Scientist: The target is a homeodomain-like domain-containing protein from Bacilli, possibly just one domain of it.

Target sequence: MFPYRLILELQGEEERSLRSIAAMTHHSRQKVTEVIRLAEKRGLKCPLDEEMTDPWIEDFLYPEKKLEASGRHVIDFDYYRKMMPT

Starting binder, 64 residues in three helices: MSEEEIRRRIREMLDAAESDPKIDPAGVVMGAPMILKALRRGNLRLARRTAEYVLSYIRSAESQ

Folding the sequences together gives this model.
């Protein structure tokens, strides 16, 4: 799994440089910067809750990717309402 | 915040995203399953924190 949580913690809690984070995680500076920028844009800040794992962060940062993975191009609000029994 | 109140807020977010073209529905569609998953696990703290992040994201989109 892409190390979303580690990247955000290295930047937000340890204040590591983008170059250092990219080297430590073995990912490109471009990808590391993208993840950090999206988190800042959406207000996702350290400290992260224990249960904000890499899958959670991926869904939060890339909601269109999750939507495309489900095969949906048109939002079906009734589908999501059925997830909430009264 | 109770489980019932969290569920009510999720329904309100869905209704708003459906009726208000200024709201980006992707954030609500992503957030509703995440919040409900936390509630099914009995983790009201995560459900509340997730709802706060989703609402903040939606409000940022409205201000544009």
């Amino acid at each position: 799994m892409f190390p979303y949580r580690l990247i955000l913690e290295l930047q937000g809690e340890e204040e590591r440089s983008l170059r250092s984070i990219a080297a430590m995680t073995h990912h490109s500076r471009q990808k590391v910067t993208e993840v950090i920028r999206l988190a800042e844009k959406r207000g996702l800040k350290c400290p992260l809750d224990e249960e904000m794992t890499d899958p959670w962060i991926e869904d939060f940062l890339y909601p269109e990717k999750k939507l495309e993975a489900s095969g949906r191009h048109v939002i079906d609000f009734d589908y999501y309402r059925k997830m909430m029994p009264t | 915040m109770s489980e019932e109140e969290i569920r009510r807020r999720i329904r309100e977010m869905l209704d708003a995203a459906e009726s208000d073209p200024k709201i980006d529905p992707a954030g609500v569609v992503m957030g509703a399953p995440m919040i409900l998953k936390a509630l099914r696990r009995g983790n009201l703290r995560l459900a509340r924190r997730t709802a706060e992040y989703v609402l903040s994201y939606i409000r940022s989109a409205e201000s544009q």

What is the site like?

Colleague: It is mostly helical, with some loops, and mixes hydrophobic residues such as W56, F60, F77 and M84 with charged ones such as R42, D49, E51 and R72. All structures and binding outcomes here come from computation, not measurement. The starting binder has no reliable placement on the target.

Scientist: What happens with R11D in the binder's first helix and L36I in its second?

Colleague: Predicted binding is essentially unchanged. One substitution reverses a charge and the other moves a hydrophobic branch nearer the backbone, but the binder's position stays uncertain. Neither is kept.

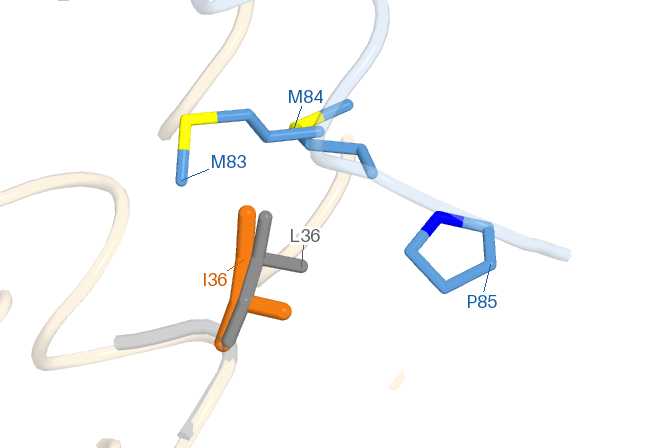
L36I near target M83, M84 and P85, with the old side chain gray, the new one orange and target residues blue. Here and below, any dashes link polar atoms that lie close in one sampled model; the discussion ignores those that don't recur across predictions.

Scientist: And P25V in the second helix with L46A in the third?

Colleague: That variant is predicted to bind worse than the starting design. It gives up proline's rigidity and most of a leucine side chain, though there are no dependable contacts to explain the drop.

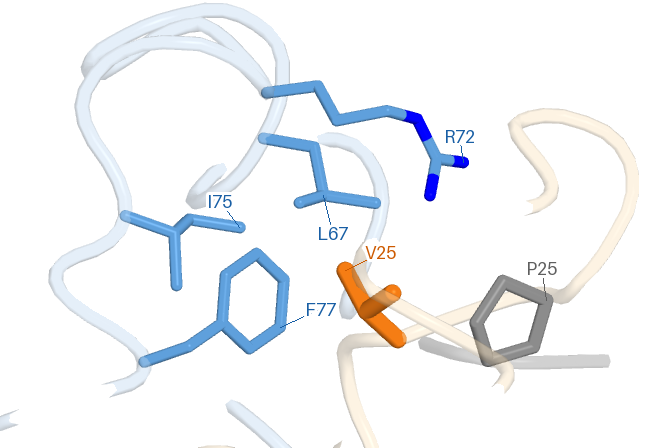
P25V with target L67, R72, I75 and F77.

Scientist: Suppose P25V comes with M34P, also in the second helix, and R49H in the third?

Colleague: Predicted binding is reduced. Proline within a helix removes a backbone hydrogen bond and may distort it, but with three substitutions and no settled pose, the cause is unclear.

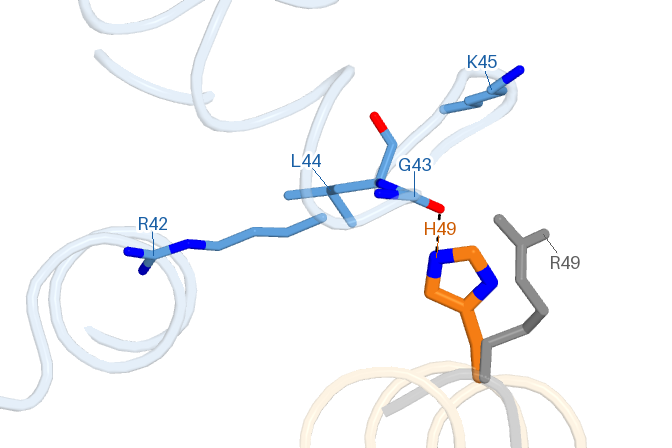
R49H with target R42, G43, L44 and K45, the old binder laid onto the new pose.

Scientist: What about R11V and A17W, both in the first helix?

Colleague: They are predicted to be tolerated, with no real gain. The helix becomes more hydrophobic, yet the binder still finds no definite position, so the starting design stays.

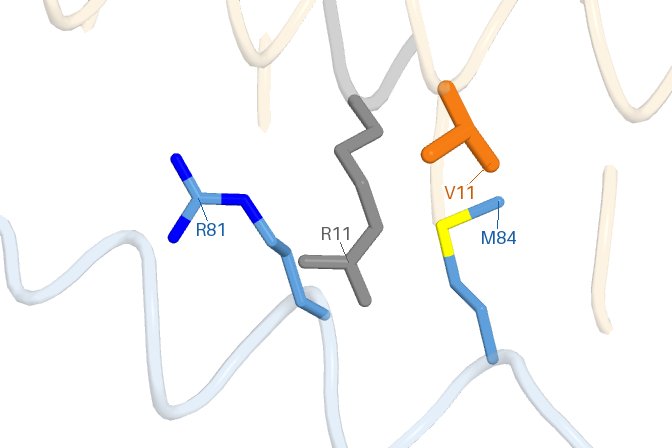
R11V with target R81 and M84.

Scientist: How do M30I and M34A in the second helix fare with Y53F in the third?

Colleague: The variant is predicted to bind more weakly. Two flexible methionines become shorter residues and the tyrosine loses its hydroxyl. No trustworthy interface shows which matters.

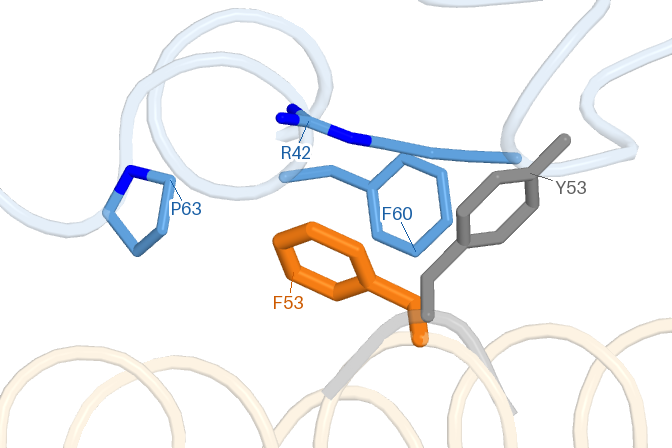
Y53F with target R42, F60 and P63, the old binder laid onto the new pose.

Scientist: What of R7K and E18K in the first helix, plus Y57R in the third?

Colleague: This set is predicted to be damaging. It adds positive charge and removes an aromatic ring, but the placement is too uncertain to blame either.

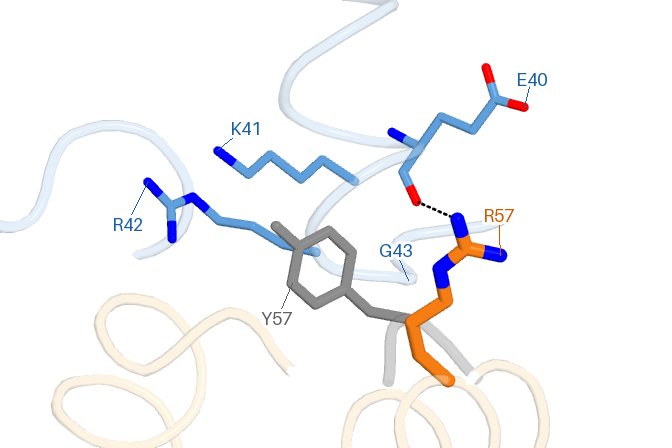
Y57R with target E40, K41, R42 and G43, the old binder laid onto the new pose.

Scientist: And one substitution per helix, R7V, G27A and Y53A?

Colleague: Predicted binding is greatly improved, and this becomes the best design so far. The binder now has a well-defined pose, with its V7 against target M84 and P85, A27 against target R42, and A53 against target G43 and F60.

Shrinking the tyrosine may let the third helix approach the target, alanine may steady the second helix better than glycine, and valine suits a nonpolar patch. They arrive together, so none gets sole credit. All three carry forward.

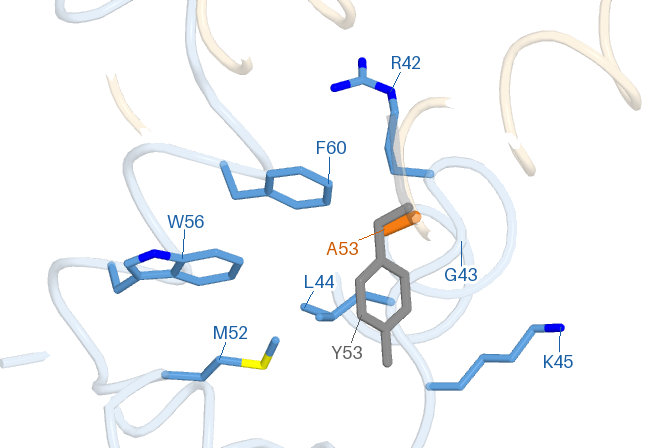
Y53A with target R42, G43, L44, K45, M52, W56 and F60.

Scientist: From there, what do L46I and R49E do in the third helix?

Colleague: The variant is predicted to bind far worse, and it loses its defined pose. Binder L46 had rested on target D49, M52 and W56. Binder R49 had touched M52 and hydrogen-bonded to the backbone of target K45 and P47. Glutamate cannot donate such bonds and would bring negative charge near target D49, while isoleucine's different shape may also fit poorly.

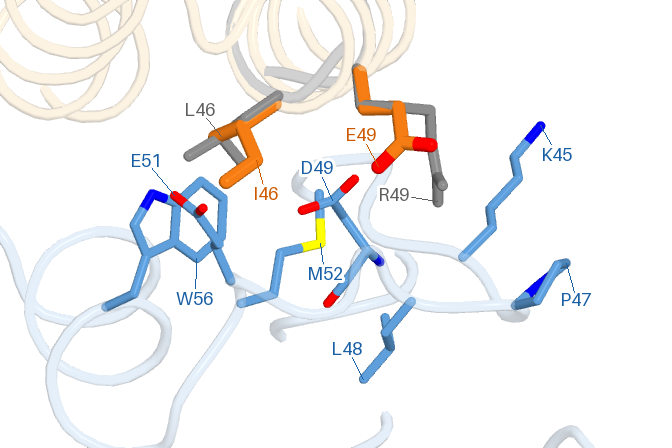
R49E and L46I with target K45, P47, D49, M52 and W56, the variant laid onto the earlier design's pose.

Scientist: What if two alanines grow, with A17L and A27V?

Colleague: Predicted binding is sharply reduced. Binder residue 17 still meets target F77, and residue 27 still meets target R42. Elsewhere, binder V29, P33 and L36 lose their respective contacts with target F77, M83 and M84, while binder A26 gains target P63 and L46 gains target E51. The added bulk may tilt the second helix out of its fit.

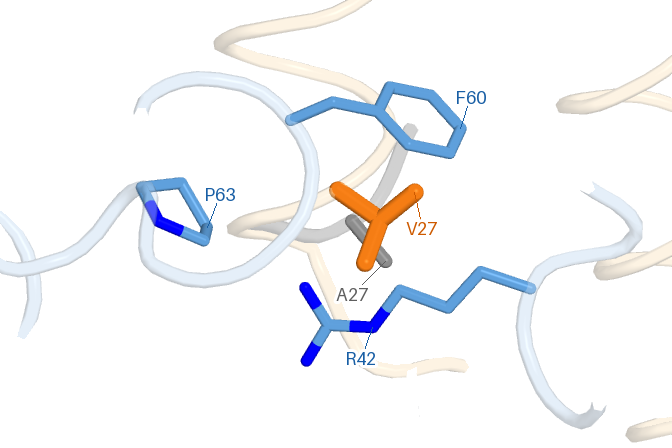
A27V with target R42, F60 and P63.

Scientist: How about R11G, with R45K and S56D in the third helix?

Colleague: Predicted binding holds about steady against the best design so far. Binder R11 had leaned on target M84, which glycine only grazes. Binder K45 preserves the arginine's salt bridge to target D49. Binder D56 forms one with target K45, where serine had only brushed target G43. Gains and losses may cancel, or all may be minor. The variant is not adopted.

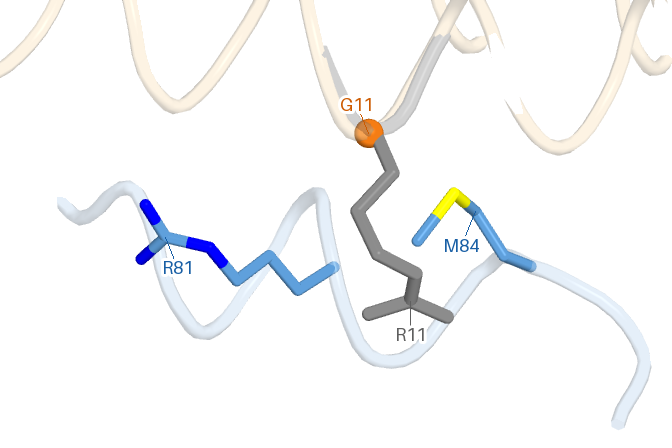
R11G with target R81 and M84.

Scientist: What comes of A17K and R49M?

Colleague: They are predicted to be very damaging. Binder M49 keeps the contact with target M52 but cannot make arginine's hydrogen bonds to the target backbone. Binder K17 still reaches target F77, yet binder E18 and P25 lose that ring, and P33 loses target M83. New contacts, including binder L14 with F77, do not compensate. Either the missing bonds or crowding at the ring could be responsible.

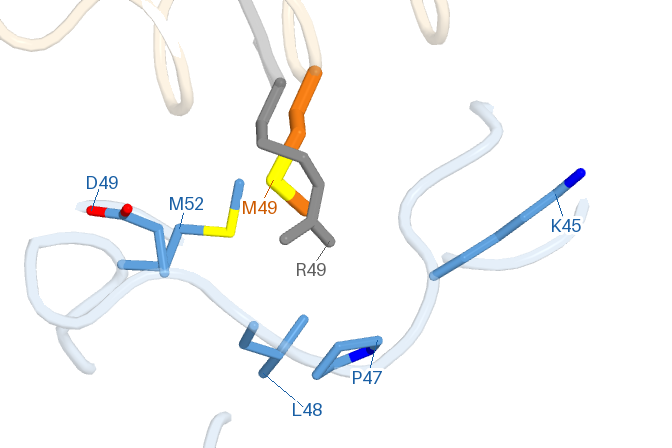
R49M with target K45, P47, L48, D49 and M52.

Scientist: And R11N with A17D?

Colleague: This variant is predicted to bind much more weakly, with no stable placement. The original binder residues lay against target M84 and F77. Since a variant with glycine at 11 was tolerated, I suspect the aspartate, which would be costly to bury against an aromatic ring, though it is not tested alone.

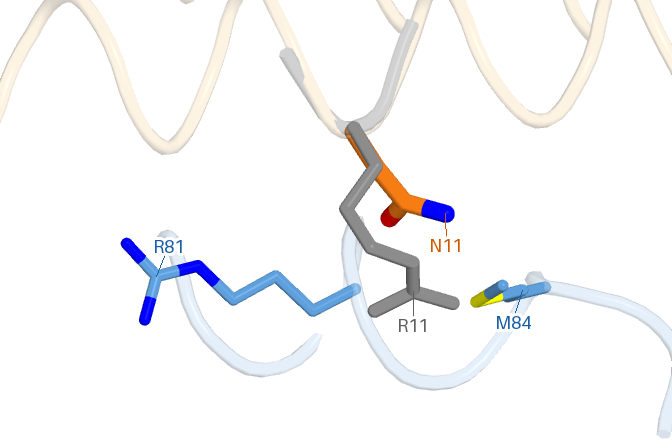
R11N with target R81 and M84.

Scientist: What about A17S together with R45E?

Colleague: Predicted binding is reduced by a large margin. Serine makes only glancing contact with target F77, where alanine sat snugly. Binder E45 loses the salt bridge to target D49 and holds no lasting contact, as might be expected between two acids. Binder A53 also comes away from target F60. Both substitutions plausibly contribute.

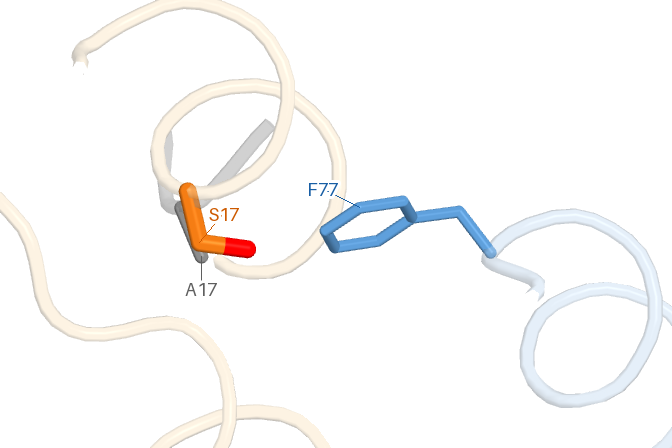
A17S with target F77.

Scientist: How does the combination of R11D, M34L and R49E behave?

Colleague: It is predicted to bind far worse, and its position becomes uncertain. Binder M34 had lain across target W56, D59 and F60, a surface that branched leucine may follow less well. The variant also gives up the M84 contact of binder R11 and the backbone bonds of binder R49. Both variants carrying R49E lose the pose, which casts suspicion on it without isolating it.

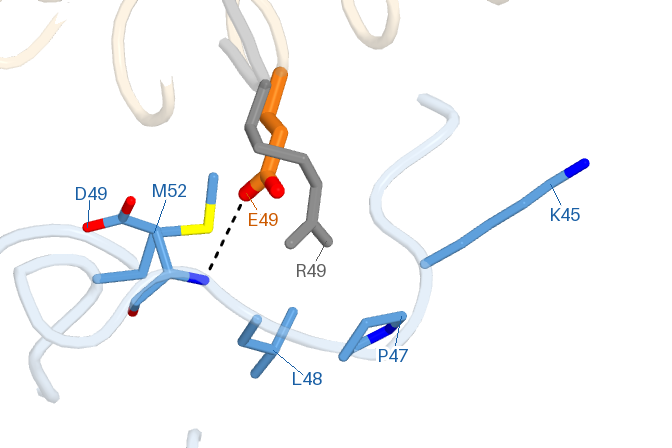
R49E with target K45, P47, L48, D49 and M52.

Scientist: What do A27L and L46F give?

Colleague: A steep reduction in predicted binding. Binder L27 reaches past target R42 to F60 and P63, and binder F46 adds target E51 to the leucine's partners. However, binder T50 loses target F60 and A53 loses target G43. The larger side chains may prop the third helix away, so touching more of the target need not mean fitting it better.

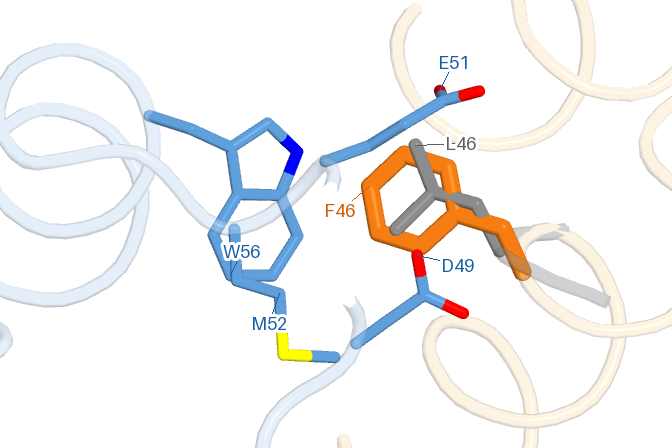
L46F with target D49, E51, M52 and W56.

Scientist: And P25K and V29Y in the second helix, with L46R?

Colleague: The three are predicted to be severely damaging, leaving no convincing pose. Binder P25 and V29 had nestled against target I75 and F77, with V29 also on Y80, and binder L46 had covered target M52 and W56. Two long charged side chains and a bulky ring probably suit these nonpolar surfaces poorly.

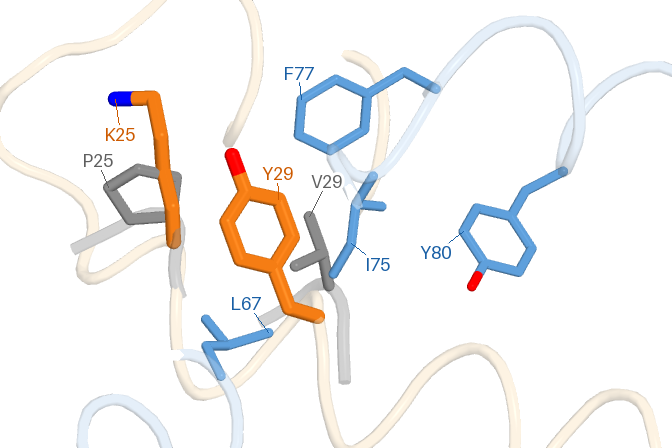
V29Y and P25K with target L67, I75, F77 and Y80.

Scientist: What happens with P33E in the second helix and N43R in the loop after it?

Colleague: The variant is predicted to bind more tightly, and both substitutions are kept. Binder P33 had touched target Y80 and M83. Glutamate retains M83, adds a salt bridge to target R72 and may make the helix more regular. Binder N43 had hydrogen-bonded to target E51, and arginine now lies along that residue and forms a salt bridge with it.

Binder R49 loses target M52 but keeps its backbone bonds. Binder L14, A26 and L46 gain contacts too, though these also appear in variants predicted to bind worse. The new charge pairs are a likelier explanation, with their shares unknown.

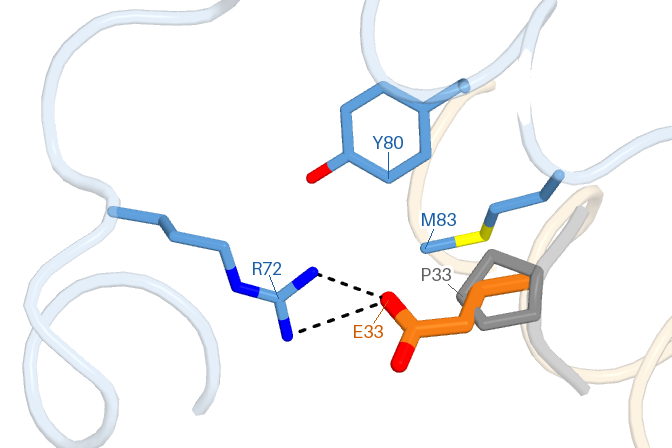
P33E with target R72, Y80 and M83.

Scientist: Which design is best overall?

Colleague: That one, carrying R7V, G27A, P33E, N43R and Y53A. It has a confidently modelled interface and is predicted to bind far better than the starting design.

Final sequence: MSEEEIVRRIREMLDAAESDPKIDPAAVVMGAEMILKALRRGRLRLARRTAEAVLSYIRSAESQ

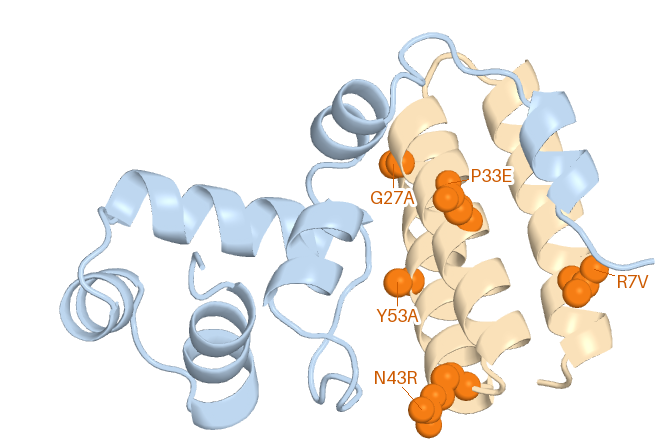
The final complex, with the target pale blue, the binder pale orange and side chains that differ from the start as orange spheres.

Scientist: So what does this target want from a binder?

Colleague: The predictions favor close nonpolar contact on two patches. Binder V7, I10, L14, A17, P25, V29 and L36 cover the one formed by target I75, F77, Y80, M83 and M84. Binder M34, L46, T50, A53 and V54 cover the one around target W56 and F60. Small side chains seem to suit binder positions 17, 27 and 53, whereas position 11 appears more permissive.

Around those patches, they favor complementary charges: acidic binder residues at 15 and 18 for target R81, at 24 for R42 and at 33 for R72, and basic ones at 41 and 43 for target E51 and at 45 for D49. Arginine at binder position 49 supplies hydrogen bonds to the target backbone.

The predictions argue against extra bulk at binder positions 17 and 27 once the pose is established, against replacing L46 or R49, against acid at 45, and against charge on the nonpolar patches. Because the substitutions always come in groups, each of these preferences remains an inference.